Biochemist: The target is the ribosomal RNA large subunit methyltransferase H from bacteria, an enzyme that methylates ribosomal RNA. The binder is a 68-residue minibinder.
Target sequence: MRIEIISIGKIKERSLRTLCENYSKRIRYYSPIDIVEVKEEKIQDKRRTIDILKREAVRLHRVVRPDIAVGLDIKGRRFSSEELAEFLMRRRSQGQKELQFIIGGPLGLAPEVLDRCAVRWSLSKLTFPHELARVLVLEQIYRAFTILRGESYHK
Starting binder: QEEMTDDEMIEDAEKLKKGFRAIIQKIKNSGSPEAPEQVEWLEWILDHNERQDREILERRRRRREERA

Modelled complex:
Amino acid sequence: MRIEIISIGKIKERSLRTLCENYSKRIRYYSPIDIVEVKEEKIQDKRRTIDILKREAVRLHRVVRPDIAVGLDIKGRRFSSEELAEFLMRRRSQGQKELQFIIGGPLGLAPEVLDRCAVRWSLSKLTFPHELARVLVLEQIYRAFTILRGESYHK
Amino acid sequence: QEEMTDDEMIEDAEKLKKGFRAIIQKIKNSGSPEAPEQVEWLEWILDHNERQDREILERRRRRREERA
């Protein structure tokens, strides 16, 4: 099953970019993974949040496929590491060829993008900068694969 | 689909460690009321990665010794 990470913007922090590259490399041992970076809107006036989210949503709609999309949302479902591993295993056993993880920019994901996602996933009740969220998504996916392969606590 | 060598895993583990420590320090310096919990979670992730990498390398070492 191929994994596609669709995220708004580029990572500007070198340390975060290195972490994303390292986790992507680790994940590729288990599953093909690609990162698709969608152009970020510049936030020069926070009073225009709705307009920024709408423009970002237009770009995301071109690449997001509703039936296979997991949208990152602080109000979404929280998964234990074992539950995320079970989710990946179920999707693969159902014959699903691709799974998308959608990560918003600094303002999060537009409601219309989240409404199209098959699943809404909350990393934590904590807030994180959007660039760090990409690292955390990748770490959680890596951890889930190590669980499925029995490379963690249960072997 | 390529498995990392032992040397590649050691190098990756050092890069991961440096990356997490840099981010943790930035969060500690941010003054955010969420910083203590954010740091705790990131430190837990780092500890978990280090433990897993250590276990993988040790398992590979044992397999090499059993083939001798």
């Amino acid at each position: 099953m191929r994994i596609e990470i669709i995220s708004i913007g580029k990572i500007k922090e070198r340390s975060l970019r290195t972490l994303c590259e390292n986790y992507s490399k680790r994940i590729r041992y288990y599953s093909p993974i690609d990162i698709v970076e969608v152009k970020e809107e510049k936030i020069q006036d926070k009073r225009r949040t709705i307009d920024i989210l709408k423009r970002e949503a237009v770009r995301l709609h071109r690449v997001v496929r509703p039936d296979i999309a997991v949208g990152l949302d602080i109000k979404g479902r929280r998964f234990s590491s074992e539950e995320l591993a079970e989710f990946l295993m179920r999707r693969r056993s159902q014959g699903q060829k691709e799974l998308q993880f959608i990560i918003g920019g600094p303002l999060g994901l537009a409601p219309e993008v989240l409404d199209r996602c098959a699943v809404r996933w909350s990393l934590s009740k904590l807030t994180f900068p959007h660039e760090l969220a990409r690292v955390l998504v990748l770490e959680q996916i890596y951890r889930a694969f190590t669980i499925l392969r029995g490379e963690s606590y249960h072997k | 689909q390529e498995e990392m060598t032992d040397d590649e895993m050691i190098e990756d583990a050092e890069k991961l460690k440096k990356g997490f420590r840099a981010i943790i320090q930035k969060i500690k310096n941010s003054g955010s009321p969420e910083a203590p919990e954010q740091v705790e979670w990131l430190e837990w992730i780092l500890d978990h990665n280090e433990r897993q990498d250590r276990e993988i390398l040790e398992r590979r070492r044992r397999r090499r010794e059993e083939r001798a």
How does the starting design sit?

Structural biologist: Two binder helices do most of the work, in a modelled complex. Helix 1 lies along the target helix that runs from Ser15 to Arg26: binder Leu16, Phe20 and Ile23 pack on target Leu19 and its neighbours, Asp12 faces target Asn22 and Arg26, and Lys26 forms a salt bridge with target Glu13. Helix 2 follows the target's 123–128 loop and then the helix from Leu132 to Thr146, using Gln38, Trp41, Leu42, Ile45 and His48. The binder's N-terminal loop reaches target Lys25 and Tyr29. Bear in mind that the structures are computed, and every effect on binding comes from a model's scoring of the interface, not from an experiment.

Biochemist: First step, on helix 1: does p.Gly19Ala help or hurt the binder's predicted binding?

Structural biologist: It helps, by prediction, so it joins the running best. Gly19 has only marginal contact with target Ser15 and Leu19. Ala19 packs on both, and on target Thr18. The likely reason is that a small methyl group adds nonpolar contact where glycine has no side chain to offer.

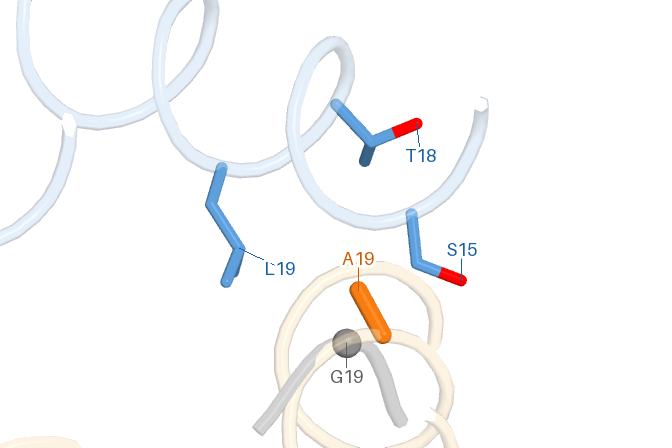
Close-up of p.Gly19Ala with target Ser15, Thr18 and Leu19; the old side chain is gray, the new one orange and the target's residues blue. These views use one predicted model apiece and draw its polar contacts as dashes; some don't hold up in repeat predictions, and the text doesn't count them.

Biochemist: Next, helix 2. Is the p.Trp41Tyr variant a stronger binder?

Structural biologist: Yes, stronger by prediction, and the running best now carries Tyr41 as well as Ala19. Trp41 packs on target Leu123, Ser124, Phe128 and Leu136. Tyr41 keeps Phe128 and Leu136, gives up the other two and picks up Leu126. The site still gets an aromatic ring, but these contacts don't show why the smaller one scores better.

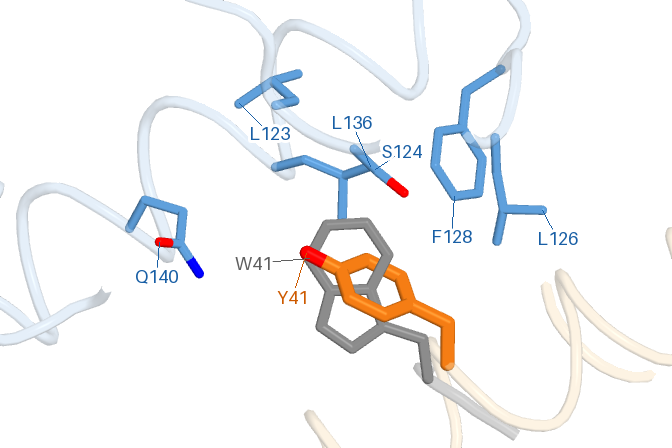
Close-up of p.Trp41Tyr with target Leu123, Ser124, Leu126, Phe128, Leu136 and Gln140.

Biochemist: Now three mutations together, p.Gln1Ser/p.Asp12Leu/p.Asn49Leu. Keep, cut, or indifferent?

Structural biologist: Cut; binding is predicted to worsen by a wide margin. Asp12 has a salt bridge with target Arg26 and hydrogen bonds to target Asn22, and Leu12 only packs on Asn22. Leu49 trades a hydrogen bond and packing on target Tyr23 for packing on Tyr153. Ser1 loses Gln1's contacts with target Arg28 and Tyr29. Putting leucine at two polar contacts probably costs binding, though the step can't divide the blame.

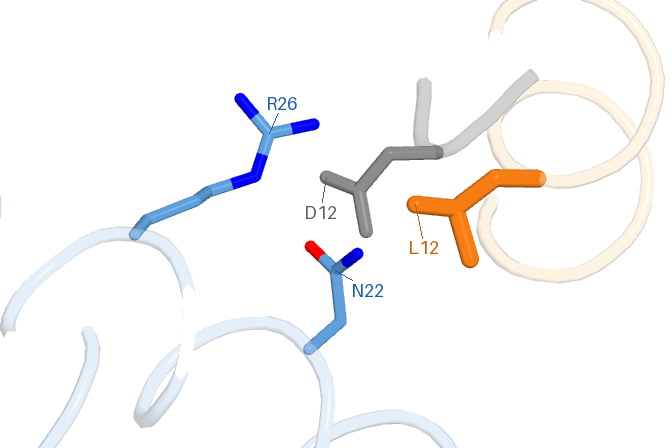
Close-up of p.Asp12Leu with target Asn22 and Arg26.

Biochemist: If you tried p.Glu3Leu/p.Met4Leu/p.Ala19Ile on the running best, what would you anticipate?

Structural biologist: A decline, and a large one in the predictions, so the running best stands. Leu3 still packs on target Tyr29 but loses Glu3's hydrogen bond to it. Leu4 and Ile19 touch the same target residues as Met4 and Ala19 did. Elsewhere, Asp12 loses its side-chain links to target Asn22 and Arg26. Lost polar contacts may be part of the cause, but the three mutations can't be separated.

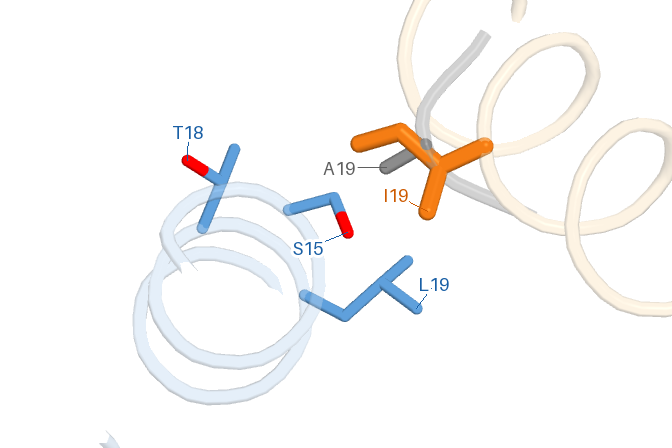
Close-up of p.Ala19Ile with target Ser15, Thr18 and Leu19.

Biochemist: If we introduced p.Gln1Asp/p.Glu3Tyr/p.Lys26Val, should we expect the binder to improve?

Structural biologist: No, expect a decline, again a large one by prediction; the running best is unchanged. The model can't place any of the three new side chains with confidence, so their contacts can't be read. What is certain is that valine has no charge, so Val26 cannot replace Lys26's salt bridge with target Glu13. That may contribute, alongside the two loop mutations.

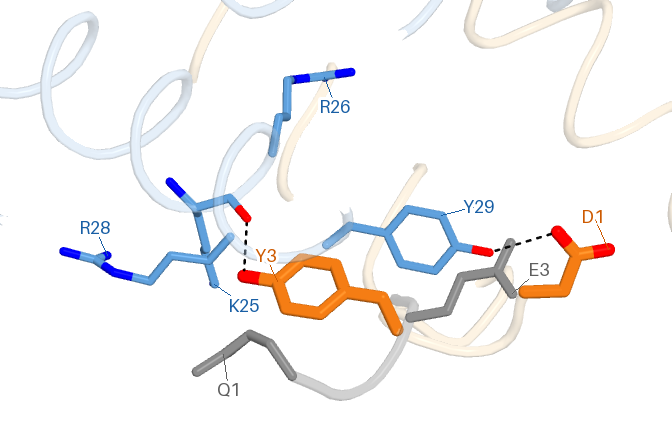
Close-up of p.Gln1Asp and p.Glu3Tyr with target Lys25, Arg26, Arg28 and Tyr29.

Biochemist: On helix 1, does p.Phe20Tyr help or hurt?

Structural biologist: Neither; predicted binding is about the same, and Phe20 stays in the running best. Tyr20 keeps the packing on target Leu19 and Tyr23 and adds a hydrogen bond to Tyr23. Away from the site, binder Glu34 loses its hydrogen bond to target Thr127. The two changes may offset each other.

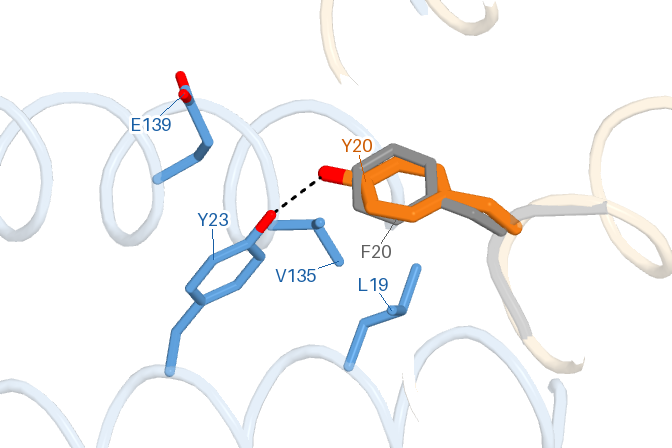
Close-up of p.Phe20Tyr with target Leu19, Tyr23, Val135 and Glu139.

Biochemist: Back to the loop, with one mutation alone. Is the p.Glu3Val variant a stronger binder?

Structural biologist: No, it's a weaker binder by prediction, and Glu3 stays. Val3 still packs on target Tyr29, but the hydrogen bond Glu3 makes there is gone, as is the one from binder Glu34 to target Thr127. Valine's side chain can't hydrogen bond, which probably accounts for some of the loss.

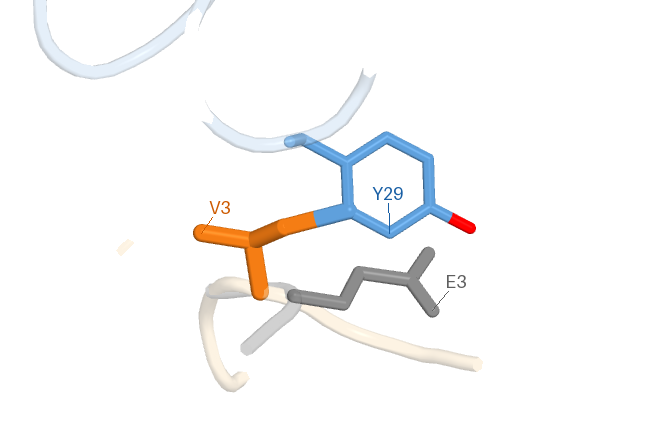
Close-up of p.Glu3Val with target Tyr29.

Biochemist: Give me a call on p.Ile45Gln, in the middle of helix 2: keep, cut, or indifferent?

Structural biologist: Cut; predicted binding worsens greatly, so Ile45 remains. Ile45 packs on target Glu139, whereas Gln45 gives that up for a hydrogen bond to target Arg143. Several contacts elsewhere also drop out, including binder Ile23 with target Glu13. The position seems to favor a nonpolar side chain, and the new hydrogen bond doesn't make up for losing it.

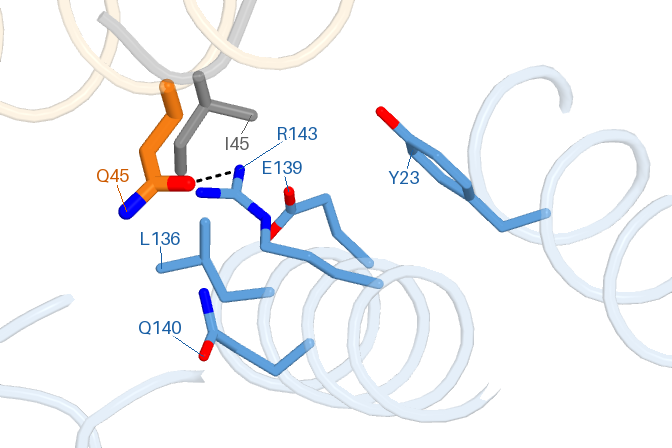
Close-up of p.Ile45Gln with target Tyr23, Leu136, Glu139, Gln140 and Arg143.

Biochemist: If you tried p.Ala19Gly/p.Glu34Met/p.Glu37His, what outcome would you anticipate?

Structural biologist: A decline, predicted to be large, and none of the three is carried forward. Gly19 returns to faint contact with target Ser15 and Leu19. Met34 swaps Glu34's hydrogen bond to target Thr127 for packing on Leu126, and His37 packs on Leu126 just as Glu37 did. Losing the alanine's packing fits the first step, but the share of each mutation is unknown.

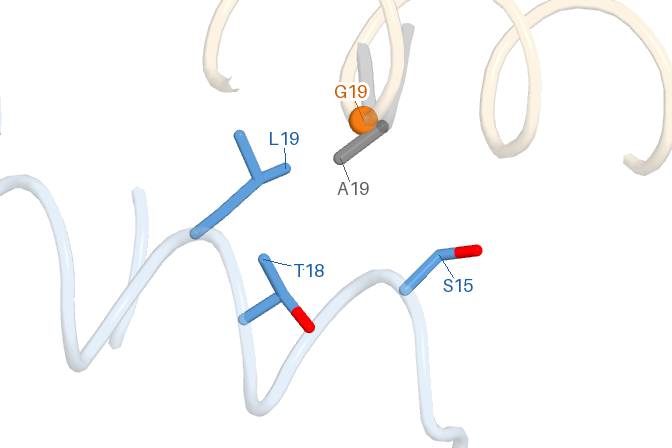
Close-up of p.Ala19Gly with target Ser15, Thr18 and Leu19.

Biochemist: If we introduced p.Gln1Ser/p.Lys15His/p.Glu37Asn, should we expect the binder to improve?

Structural biologist: No, expect a decline, a plain one by prediction; the running best holds. Ser1 has no lasting contact, where Gln1 packs on target Arg28 and Tyr29. His15 is as marginal as Lys15, and Asn37 still packs on target Leu126. Binder Asn49 gains contacts with target Tyr153, while Gln52 loses its hydrogen bond to Thr146. Serine's shorter side chain may matter, but the group leaves that open.

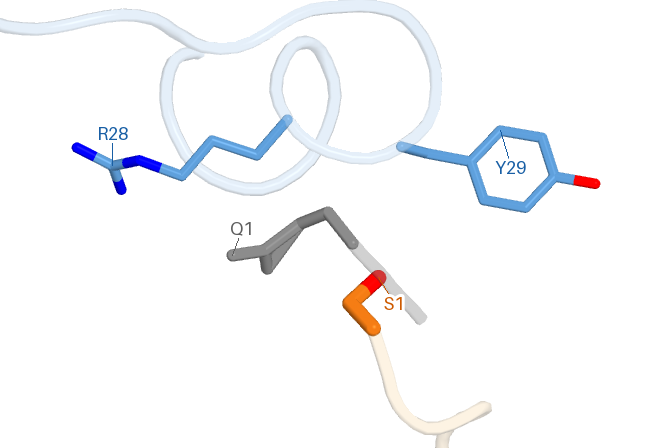
Close-up of p.Gln1Ser with target Arg28 and Tyr29.

Biochemist: Does p.Gln38Leu, on helix 2, help or hurt?

Structural biologist: It hurts, by a wide margin in the predictions, so Gln38 stays. Gln38's side chain hydrogen bonds to the backbone of target Thr127 and packs on Phe128. Leu38 keeps only the packing. Binder Glu34 and Gln52 lose hydrogen bonds too. Leucine can't satisfy a polar backbone group, which is the likeliest reason here.

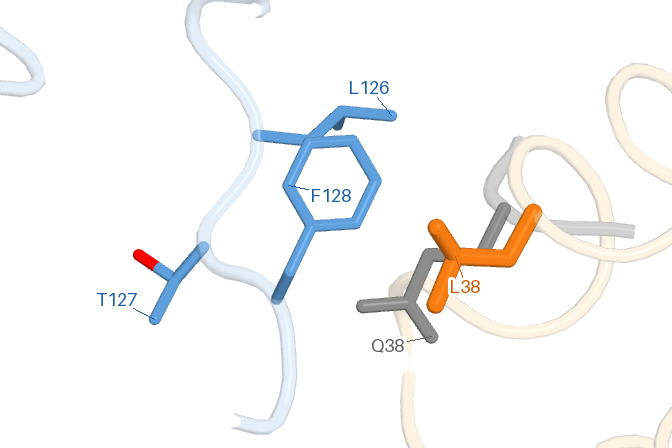
Close-up of p.Gln38Leu with target Leu126, Thr127 and Phe128.

Biochemist: Is the p.Glu3Ser/p.Ala19Glu/p.Ile27Tyr variant a stronger binder?

Structural biologist: No, it's plainly weaker by prediction, and the running best doesn't change. Two sites gain contact: Glu19 adds a hydrogen bond to target Ser15, and Tyr27 packs on Pro129 and Leu132, where Ile27 only grazes Leu132. Ser3, however, loses touch with target Tyr29. That loss may outweigh the gains, though the mutations were not separated.

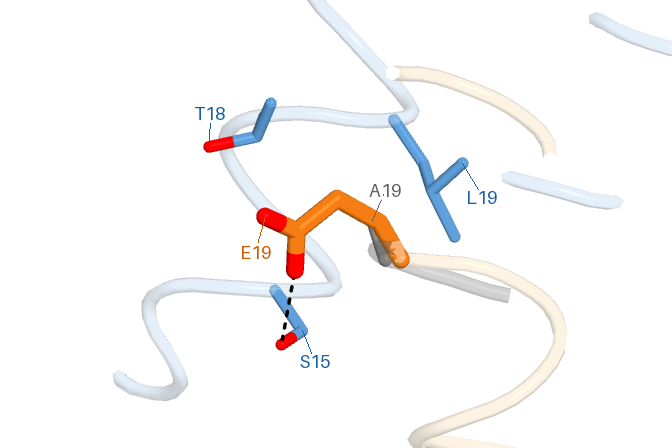
Close-up of p.Ala19Glu with target Ser15, Thr18 and Leu19.

Biochemist: p.Met4Gln, in the loop: keep, cut, or indifferent?

Structural biologist: Indifferent; predicted binding is flat, and Met4 stays. Gln4 has only slight contact with target Lys25, where Met4 packs. Binder Glu3 also loses target Tyr29, while Glu34 and Tyr41 gain hydrogen bonds to target Thr127 and Gln140. Those shifts may balance out.

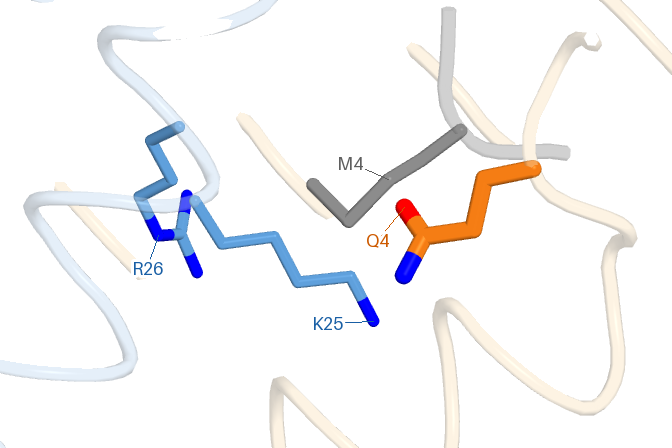
Close-up of p.Met4Gln with target Lys25 and Arg26.

Biochemist: Further along helix 2, what would you anticipate for p.Glu55Tyr?

Structural biologist: An improvement, by prediction, so Tyr55 joins Ala19 and Tyr41 in the running best. Glu55 has no lasting contact with the target. Tyr55 packs on target Glu151, Ser152 and Tyr153, and its neighbours Arg51 and Gln52 gain packing as well. A large aromatic side chain probably covers target surface that glutamate leaves bare.

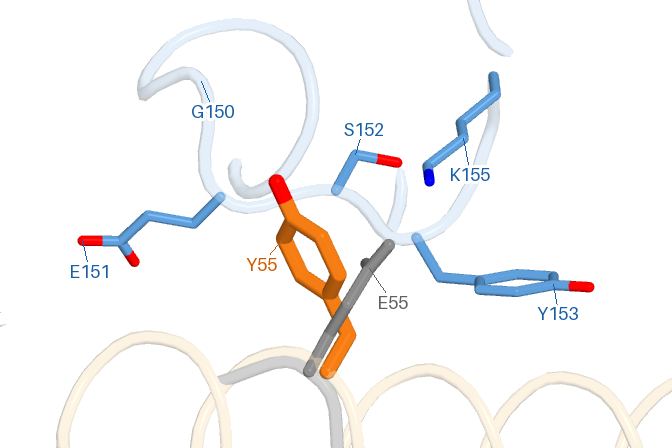
Close-up of p.Glu55Tyr with target Gly150, Glu151, Ser152, Tyr153 and Lys155.

Biochemist: With Tyr55 in place, p.Phe20Tyr comes up again. Should we expect it to improve the binder now?

Structural biologist: No, expect no meaningful change; Phe20 stays. As before, Tyr20 keeps the packing on target Leu19 and Tyr23 and adds a hydrogen bond to Tyr23. That extra bond again seems to bring no net gain in the predictions.

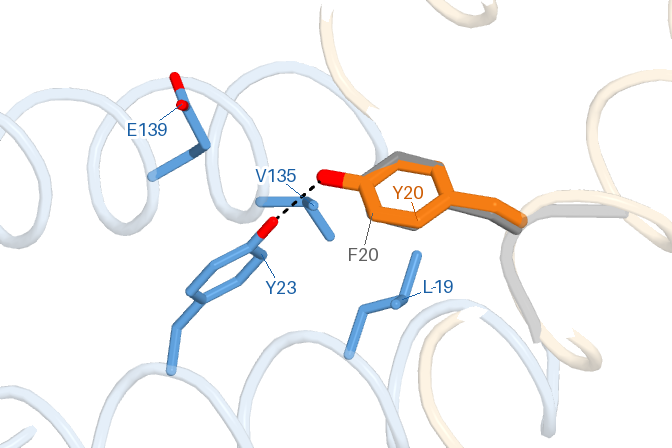
Close-up of p.Phe20Tyr, in the background with Tyr55, with target Leu19, Tyr23, Val135 and Glu139.

Biochemist: Does p.Tyr55Arg help or hurt?

Structural biologist: It hurts, by prediction, so Tyr55 is kept. Arg55's side chain hydrogen bonds to the backbone of target Ser152 and packs on that residue, but the packing on Glu151 and Tyr153 is lost. Broad aromatic contact seems to be worth more here than a positive charge, even with target Glu151 close by.

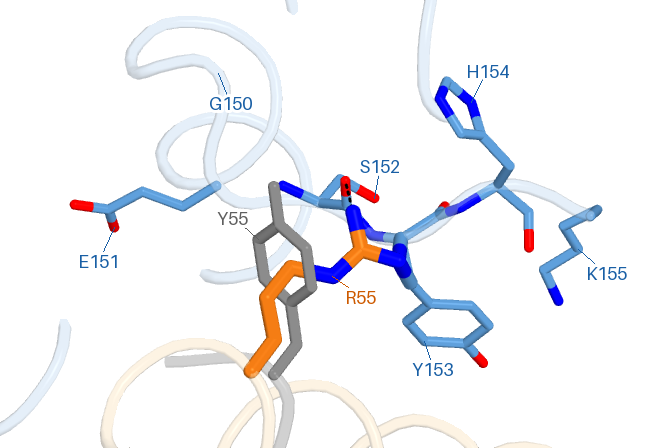
Close-up of p.Tyr55Arg with target Gly150, Glu151, Ser152, Tyr153, His154 and Lys155.

Biochemist: One turn back on the same helix, is the p.Arg51Glu variant a stronger binder?

Structural biologist: No, it is predicted to bind about as well, and Arg51 remains. Arg51 packs on target Tyr153 and hydrogen bonds to it; Glu51 keeps only the packing. The shared packing may be what counts at this position.

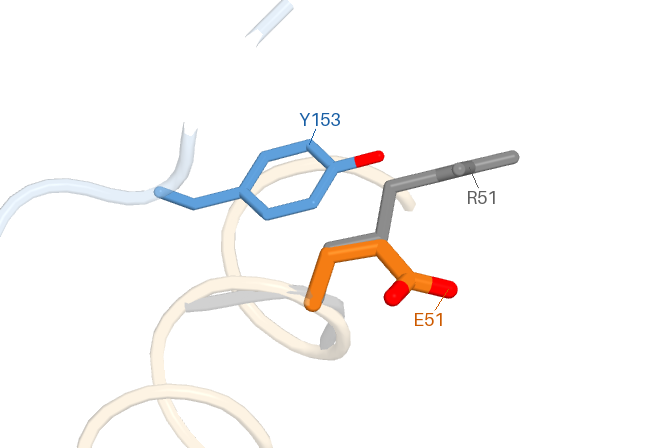
Close-up of p.Arg51Glu with target Tyr153.

Biochemist: Give me a call on p.Glu2Arg/p.Asp12Ser/p.His48Trp: keep, cut, or indifferent?

Structural biologist: Keep; binding is predicted to improve, and all three enter the running best. Ser12 still hydrogen bonds to target Asn22 and Arg26, though Asp12's salt bridge is gone. Trp48 packs on target Arg143 but not on Tyr153, which His48 also touches. Arg2 is as marginal as Glu2 near target Tyr29, and binder Ile56 gains packing on Glu151. The contacts don't clearly explain the gain, and no single mutation can claim it.

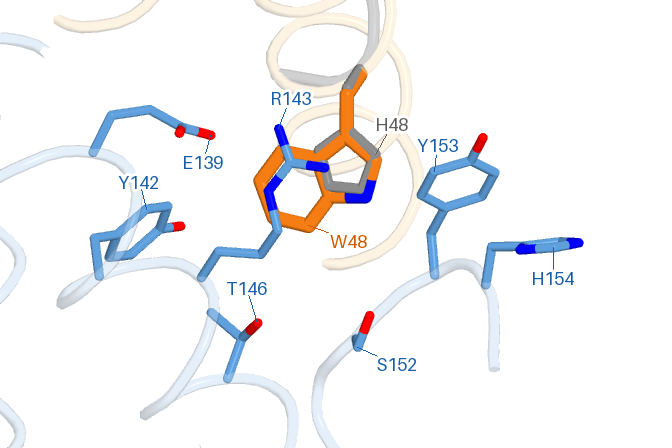
Close-up of p.His48Trp with target Glu139, Tyr142, Arg143, Thr146, Ser152, Tyr153 and His154.

Biochemist: Which design is the overall best, then?

Structural biologist: This last running best, which carries p.Glu2Arg/p.Asp12Ser/p.Gly19Ala/p.Trp41Tyr/p.His48Trp/p.Glu55Tyr. It is predicted to bind far more strongly than the start, with a confidently modelled interface. Whether it binds in reality is unknown.
Final binder: QREMTDDEMIESAEKLKKAFRAIIQKIKNSGSPEAPEQVEYLEWILDWNERQDRYILERRRRRREERA

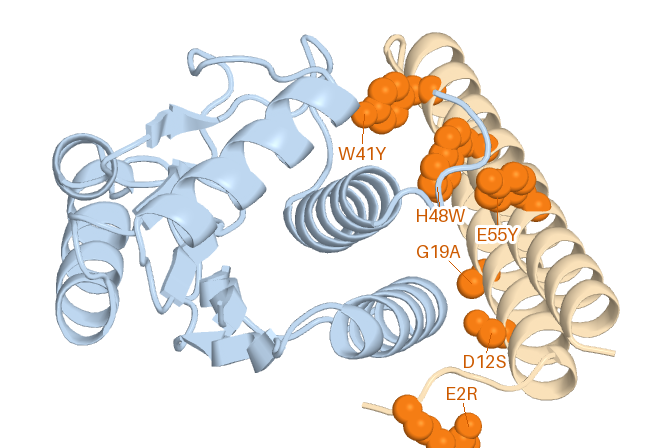
The whole final complex, target in pale blue and binder in pale orange, with the side chains that differ from the start shown as orange spheres.

Biochemist: So what does this target want from a binder?

Structural biologist: On helix 1, the predictions favor a small nonpolar residue at 19: alanine beats glycine, while isoleucine and glutamate appear only in groups that lose. Position 12 looks suited to a polar side chain facing target Asn22 and Arg26, since serine sits in a winning group and leucine in a losing one. Position 20 accepts phenylalanine or tyrosine. Lys26 is worth keeping for target Glu13, though its replacement was only tried in company.

On helix 2, the clearest single-mutation evidence is for Gln38, which reaches the backbone of target Thr127, and for nonpolar Ile45. Tyrosine is favored at 41 and at 55, where it covers target Glu151 to Tyr153. Position 51 tolerates either charge. Trp48 is promising but unproven alone.

In the loop, Glu3 is better than valine, although its hydrogen bond to target Tyr29 comes and goes between models, and position 4 is forgiving. What the predictions advise against is leucine at 38, glutamine at 45 and arginine at 55, and, with less certainty, stripping polar groups from the surface that faces target Asn22 and Arg26.